Q: What is the target?

A: It is a ChlI/MoxR AAA lid domain-containing protein from a Planctomycetaceae bacterium, possibly just one domain of it. The site is a mostly helical surface with neighbouring loops.

Q: Here is the target sequence: MVKDILVEPQLLEYIAKIIVNTRENQFLYLGASPRASLALLTASKAFAAIRGRDFVTPEDIKEASYAVLRHRVMVSPEREMEGLTADEIIKQILETIEIPR

And here is the starting design, a 71-residue minibinder: HNEEEEEERIRRELRMELAKLVAEFLRLDYMIDRIERGEGESERSERRHRRLEKRFDEVNRMIMEVISALA

The predicted pose of the binder on its target:
């Protein structure tokens, strides 16, 4: 029997919202593809397991978001010239999306 | 060896293996994403993409197996 790390439905929704936001974000020339959802979920579960937990927290997802999304999104040339980085946009996205309690 | 000490050693080894697998997983994800976004349709690029996809699936499965062992 395969045991798994618990991911509450609200956190699955959070992951989906993050990915959708990268595709709709006006500061990004190119957003993340649907494959990023799998990568984010897998990385989040792995972070939880490494830390000795059998469940994912919002912090696991936030950390995974930087690792996964940093190179999957492309900052628009105009914003990049102003010094805006992918990490700053990812931070904004994570702060904008409300986490269910 | 007492059983508690042996179990802790095994879990530590599994966590180390998991960290290595995650690093490889993220590296593969990056390489596949770059191919899908920017490479043209060539036979060499297509073969590389398929090899990377196969390895990505393998590493994902290995991650899930290690997670199961830790649980």
């Amino acid at each position: 029997m395969v045991k798994d790390i618990l991911v509450e439905p609200q956190l699955l929704e959070y992951i989906a919202k993050i990915i959708v936001n990268t595709r709709e974000n006006q500061f990004l020339y190119l957003g993340a593809s649907p494959r990023a959802s799998l990568a984010l979920l897998t990385a989040s579960k792995a972070f939880a397991a490494i830390r000795g937990r059998d469940f994912v927290t919002p912090e696991d997802i936030k950390e995974a978001s930087y690792a996964v999304l940093r190179h999957r999104v492309m900052v628009s040339p105009e914003r990049e010239m102003e010094g805006l980085t992918a990490d700053e946009i990812i931070k904004q996205i994570l702060e904008t999306i409300e986490i269910p309690r | 060896h007492n059983e508690e000490e042996e179990e802790e050693r095994i879990r530590r080894e599994l966590r180390m293996e998991l960290a290595k697998l995650v690093a490889e997983f993220l590296r593969l994800d990056y390489m596949i994403d770059r191919i899908e976004r920017g490479e043209g349709e060539s036979e060499r690029s297509e073969r590389r993409h398929r090899r990377l996809e196969k390895r990505f699936d393998e590493v994902n499965r290995m991650i899930m197996e290690v997670i199961s062992a830790l649980a």

How do they meet?

A: The binder's two helices lie across target residues including R35, T42, A46, I50 and R72, with its tail near target K3. All structures and outcomes here are computed predictions, and none is measured.

Q: The first round mutates the binder with E53D+S68Y. What do those residues do?

A: In the second helix, E53 forms a salt bridge with target R35, while S68 touches target V2 and hydrogen-bonds to the backbone of K3. The pair ranks lower, so the starting design stays. No reliable complex emerges; shorter reach at 53 or extra bulk at 68 could be responsible.

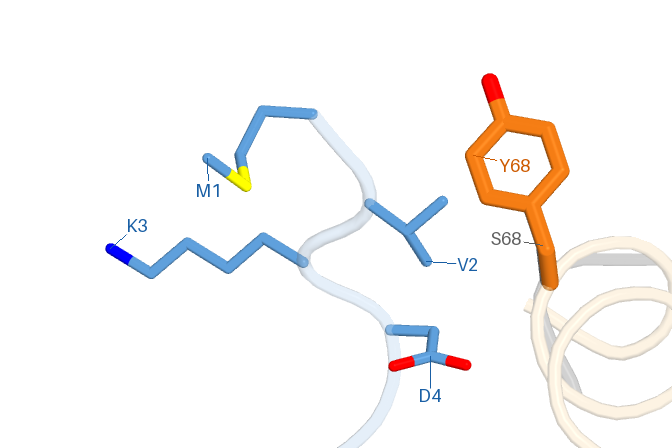
S68Y beside target V2, K3 and D4, with the old side chain gray, the new one orange and target residues blue. Each close-up shows one of several predicted models, with close polar atoms joined by dashes; the text goes by what most predictions agree on, which may be fewer bonds.

Q: What about D29N?

A: D29, in the first helix, makes a salt bridge with target R72. The mutation is predicted to bind far better and becomes the best design so far. N29 hydrogen-bonds to target R35 and the backbone of V68. Binder D33 gains a bridge to R35, while binder R37 loses its backbone bond to R72. A neutral amide, able to donate as well as accept hydrogen bonds, probably suits this spot better than a charge.

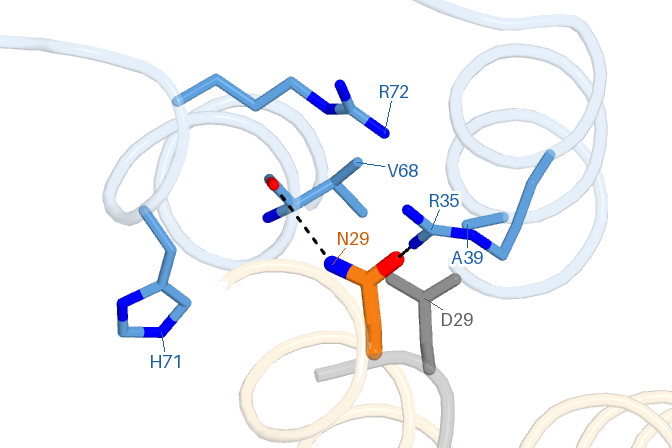
D29N among target R35, V68 and R72.

Q: And Y30F next door?

A: Y30 rests against target H71. Removing its hydroxyl is predicted to be harmless but no gain, and is not kept. F30 makes the same contact, suggesting the hydroxyl adds little.

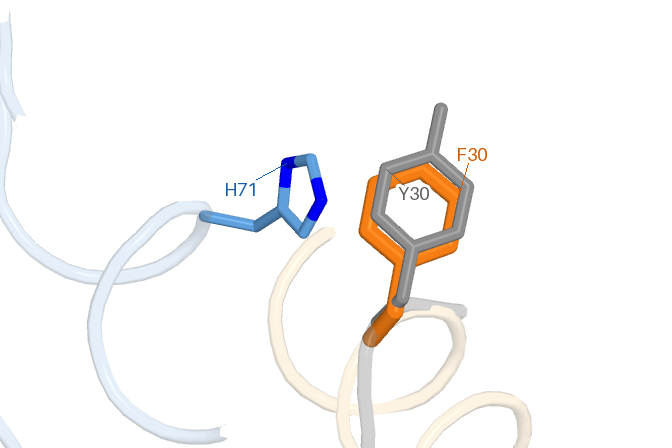
Y30F beside target H71.

Q: How does A19G+E36A fare?

A: Both are in the first helix, where A19 grazes target I50 and E36 bridges target R35 and R72. The variant ranks far lower. G19 still grazes I50, but A36 has no lasting contact, and binder N29 and D33 lose their bonds to R35, which pairs with binder D57 instead. The missing acid may unsettle this network, though glycine could also weaken the helix.

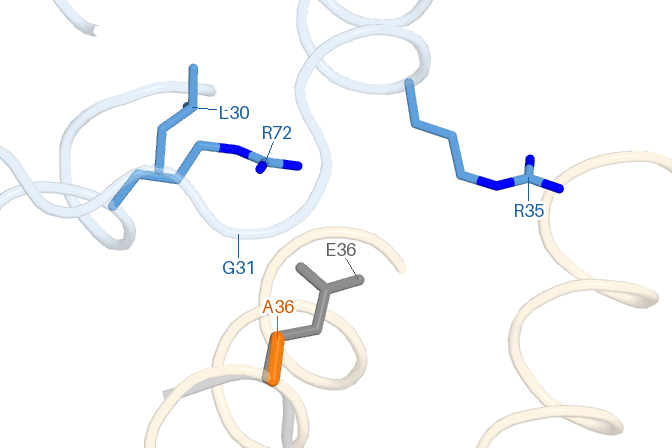
E36A near target R35 and R72.

Q: What does L26K do?

A: L26, in the first helix, lies against target A67. Lysine is expected to reduce affinity sharply. The binder has no dependable placement, probably because a charge is costly in a nonpolar contact.

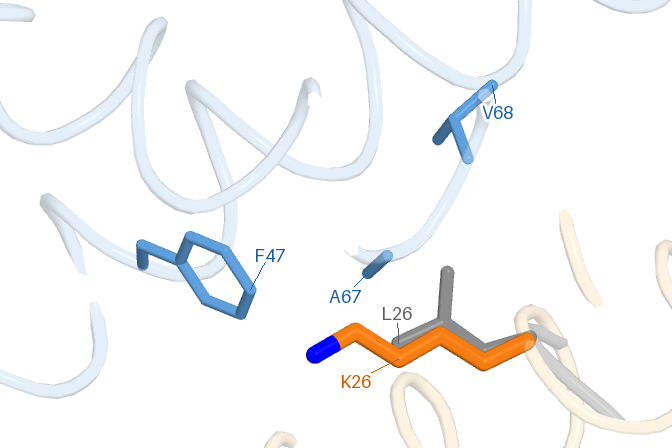
L26K, overlaid on the earlier design's pose, near target F47, A67 and V68.

Q: And L26K+Y30G together?

A: These replace the residues touching target A67 and H71. The pair ranks far lower, with no clear binding mode. L26K does that alone, so little can be learned about the glycine.

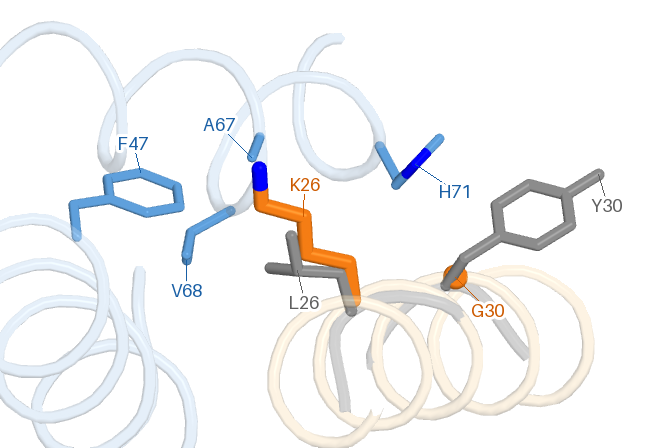
L26K+Y30G, overlaid on the earlier design's pose, near target A67 and H71.

Q: What happens with F56N?

A: F56, in the second helix, covers target R35 and A39. The mutation is predicted to be very harmful, and the docking becomes uncertain. A small amide probably cannot replace a broad ring lying along an arginine.

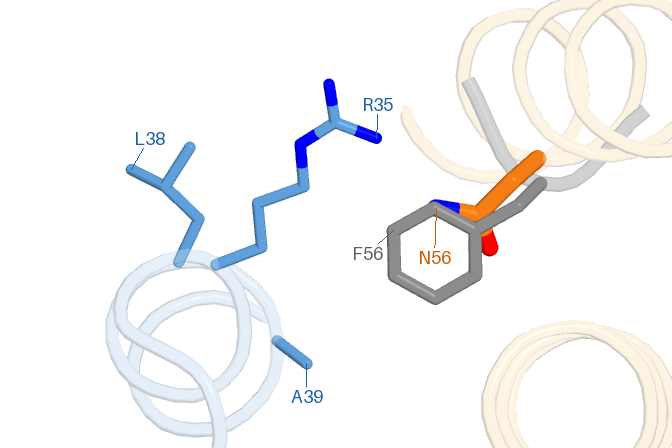
F56N near target R35, L38 and A39.

Q: Next is I32V+L70F.

A: I32, in the first helix, leans on target R35, and L70, ending the second, just brushes target A49. The pair underperforms badly in silico. Without a trustworthy complex, lost bulk at 32 and crowding at 70 are both possible causes.

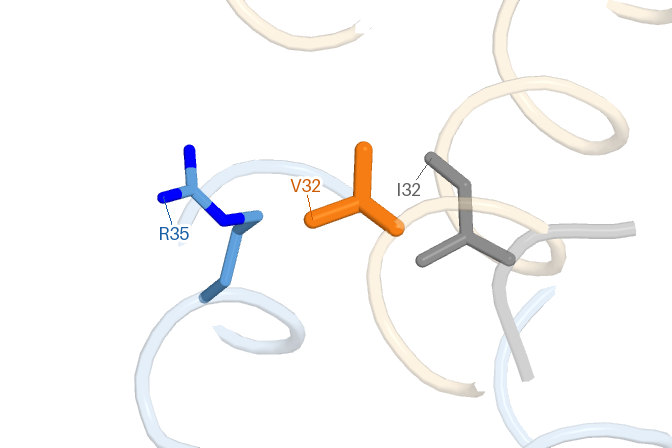
I32V beside target R35.

Q: What about N60S+A71G?

A: N60, in the second helix, hydrogen-bonds to target T42, while the tail residue A71 has no stable contact in this design. The variant is predicted to bind far worse, and its position is unresolved. Serine may be too short to reach T42, but the glycine's effect is not separated.

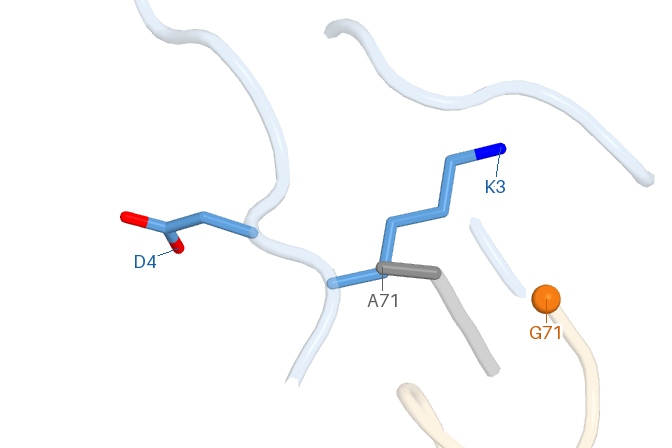
A71G near target K3 and D4.

Q: How about Y30A+I32M?

A: Y30 touches target H71, and I32 touches target R35. The pair outperforms in silico and is now the best design so far. Both new residues keep those partners, binder N29 adds a backbone hydrogen bond to R35, and binder M64 meets target T42. A smaller side chain at 30 or a more flexible one at 32 may let the helices settle, but neither earns the credit alone.

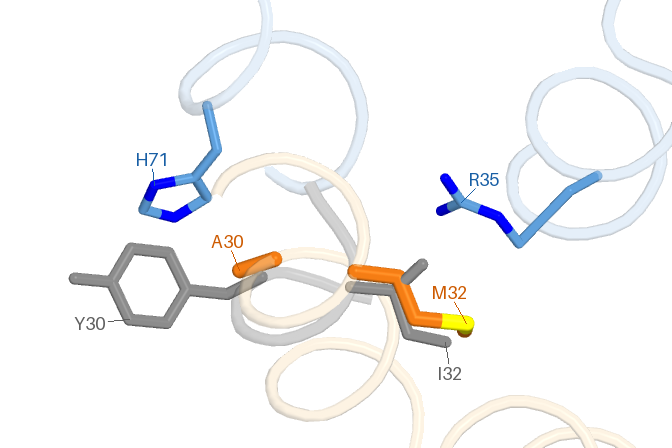
Y30A+I32M with target R35 and H71.

Q: What does M32H+E36K bring?

A: M32 lies along target R35, and E36 bridges target R35 and R72. The variant ranks far lower and finds no convincing fit. Lysine plausibly repels the arginines, and histidine may match R35 less well than methionine.

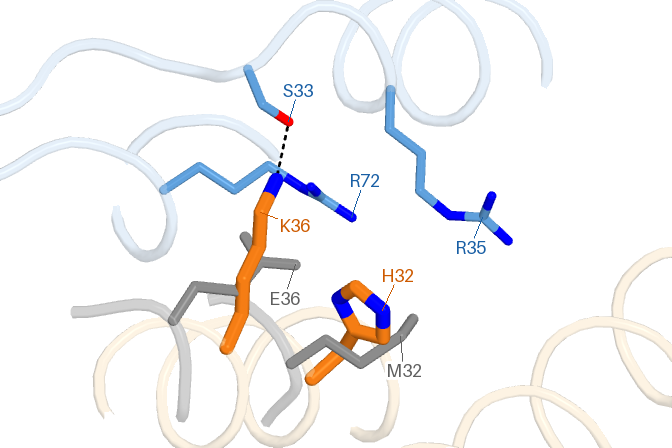
M32H+E36K near target S33, R35 and R72.

Q: And D33N+A71V?

A: D33, in the first helix, bridges target R35 and R72, and A71 now touches target K3. The pair ranks about the same and is not kept. N33 hydrogen-bonds to R35 and touches target H71 and R72. V71 contacts target K3 and D54, with a backbone hydrogen bond to K3, while binder M64 leaves T42. Gains and losses may cancel.

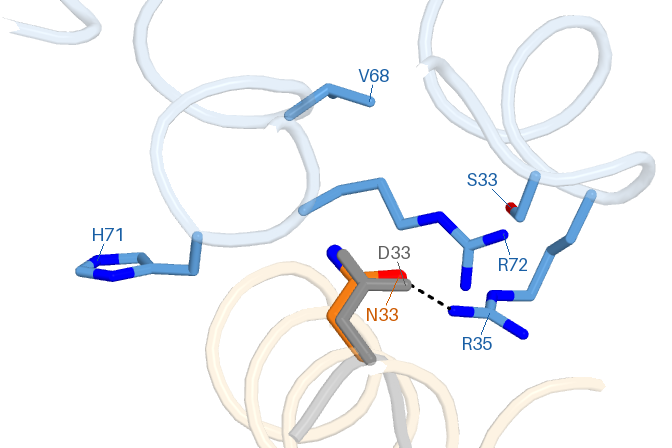
D33N among target R35, H71 and R72.

Q: What comes of F56W+I63F?

A: In the second helix, F56 rests on target R35 and I63 on target T42. The pair is expected to reduce affinity greatly. No reliable arrangement appears, perhaps because one or both larger side chains crowd the interface.

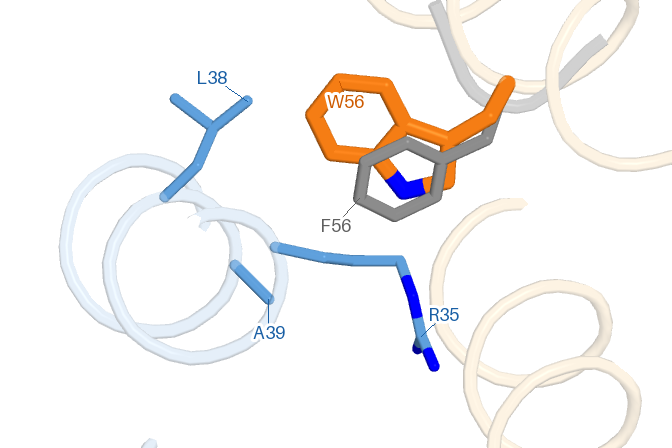
F56W, overlaid on the earlier design's pose, near target R35, L38 and A39.

Q: What about L18I+N60S?

A: L18, in the first helix, nestles against target A46, A49 and I50, and N60 bonds to target T42. The variant ranks far lower, with no settled placement. N60S again accompanies a large drop, which casts suspicion on it, although isoleucine's branching could also spoil the fit.

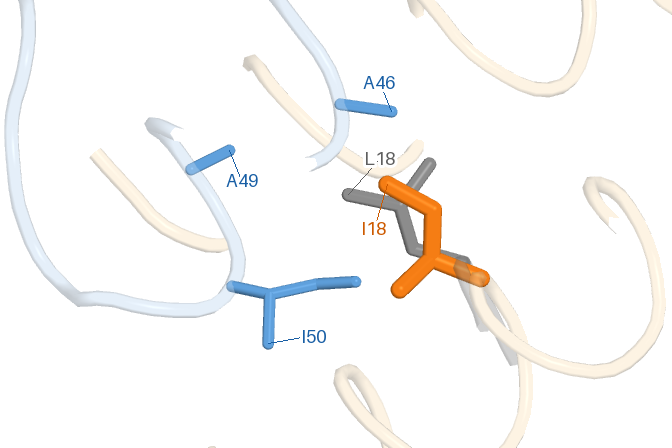
L18I beside target A46, A49 and I50.

Q: And L26Q+A30G?

A: L26 meets target A67, and A30 meets target H71. The pair is predicted to be very harmful and yields no dependable complex. Glutamine, like lysine, puts a polar group in a nonpolar contact, and glycine may loosen the helix.

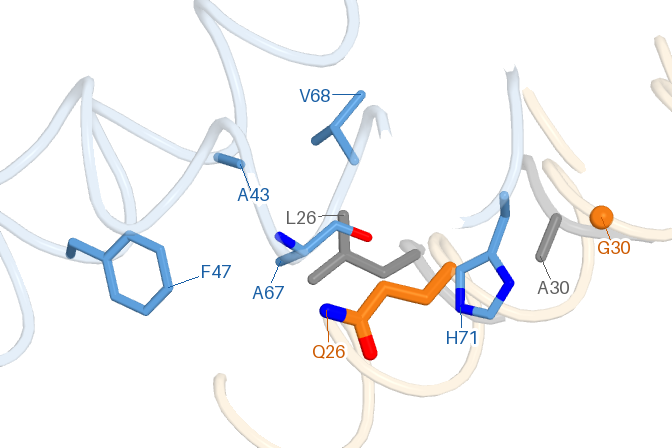
L26Q+A30G near target F47, A67 and H71.

Q: How does A19V+E36V do?

A: A19 skims target I50, and E36 pairs with target R35 and R72. The variant underperforms heavily in silico, leaving the docking unclear. Every replacement of E36 so far comes with a large drop, suggesting its charge matters, though each has a companion mutation.

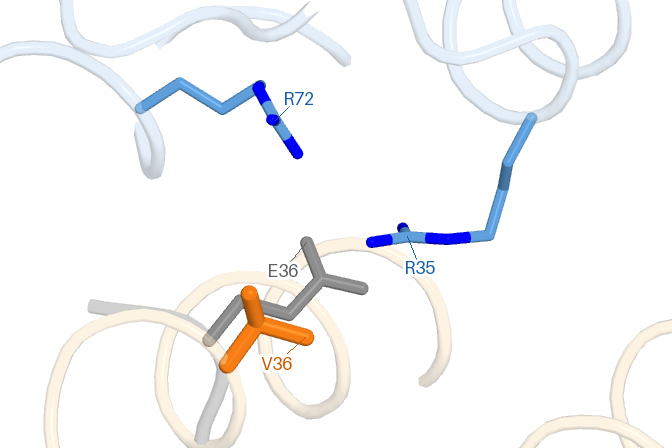
E36V, overlaid on the earlier design's pose, near target R35 and R72.

Q: What about F56L?

A: F56 sits against target R35. Leucine is predicted to bind far worse, with no credible placement. Being nonpolar is apparently not enough, and the flat aromatic face may be what the arginine favors.

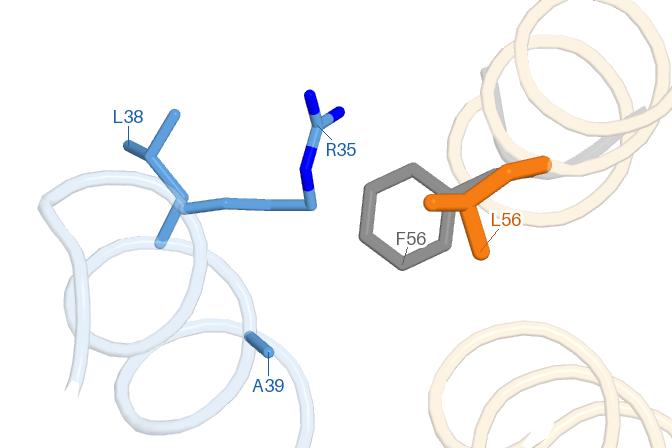
F56L near target R35, L38 and A39.

Q: And N29I?

A: N29 now hydrogen-bonds to target R35 through both side chain and backbone. Isoleucine ranks lower. It touches target A39 instead, and R35 exchanges its bridges with binder D33 and E36 for one with binder E53. The amide probably helps hold R35 within that network.

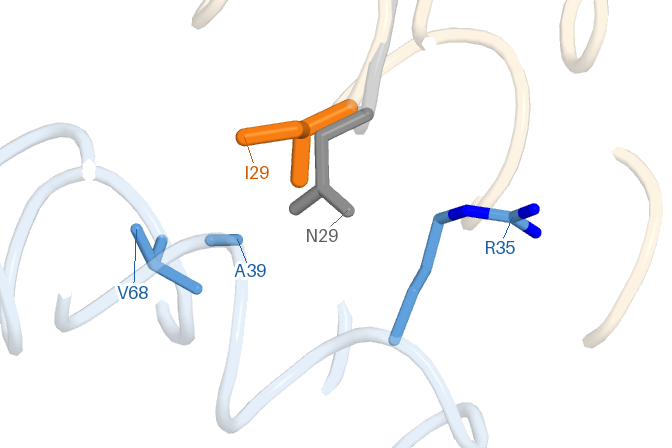
N29I among target R35, A39 and V68.

Q: What happens with R44A+A71V?

A: R44, in the second helix, has no persistent target contact, and A71 touches target K3. The pair is expected to enhance affinity and becomes the best design so far. A44 remains clear of the target, while V71 reaches target K3, D4, I5 and D54. That broader contact may help, but A71V gives no net gain alongside D33N, and an indirect effect of R44A is possible.

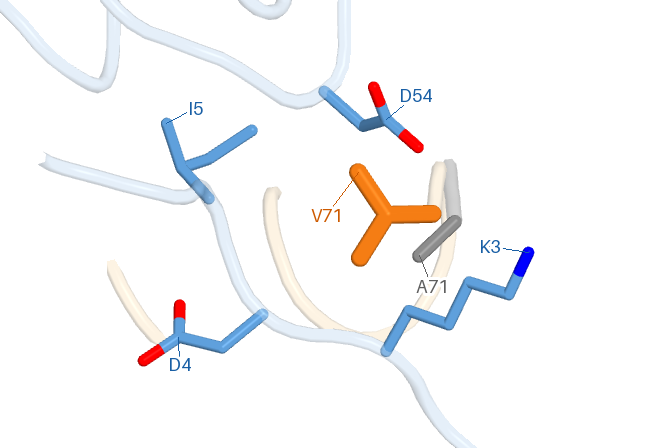
A71V among target K3, D4, I5 and D54.

Q: Which design is best overall?

A: That one, which ranks far higher than the start and has a confidently predicted interface. It carries D29N+Y30A+I32M+R44A+A71V, and its sequence is: HNEEEEEERIRRELRMELAKLVAEFLRLNAMMDRIERGEGESEASERRHRRLEKRFDEVNRMIMEVISALV

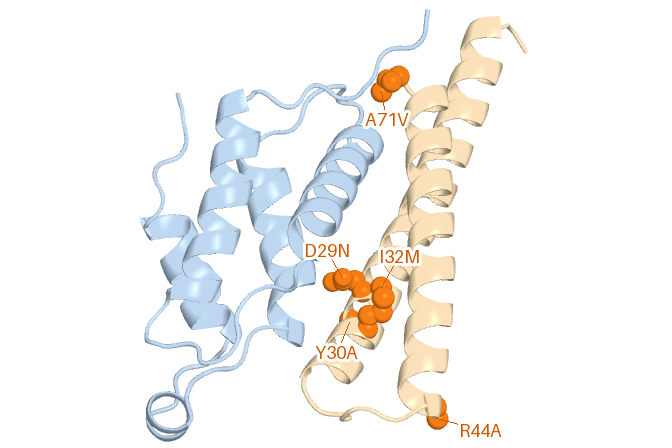
The final complex, with the target pale blue, the binder pale orange and side chains that differ from the start as orange spheres.

Q: What does this target want from a binder?

A: The predictions favor surrounding target R35 with a neutral amide at binder position 29, phenylalanine at 56 and a long nonpolar side chain such as methionine at 32. Acids at 33 and 36 bridge both R35 and R72, although 33 appears to tolerate an amide.

Along the target's helices, the preferred design has leucine at 26 against A67, leucine at 18 against A46, A49 and I50, and N60 and I63 at T42. Position 30 needs no ring, and valine at 71 fits the loop around target K3.

The clearest things to avoid are lysine at 26, asparagine or leucine at 56, and aspartate or isoleucine at 29. On evidence from paired mutations only, the predictions also disfavor losing the acid at 36, shortening N60 and putting glycine in the first helix.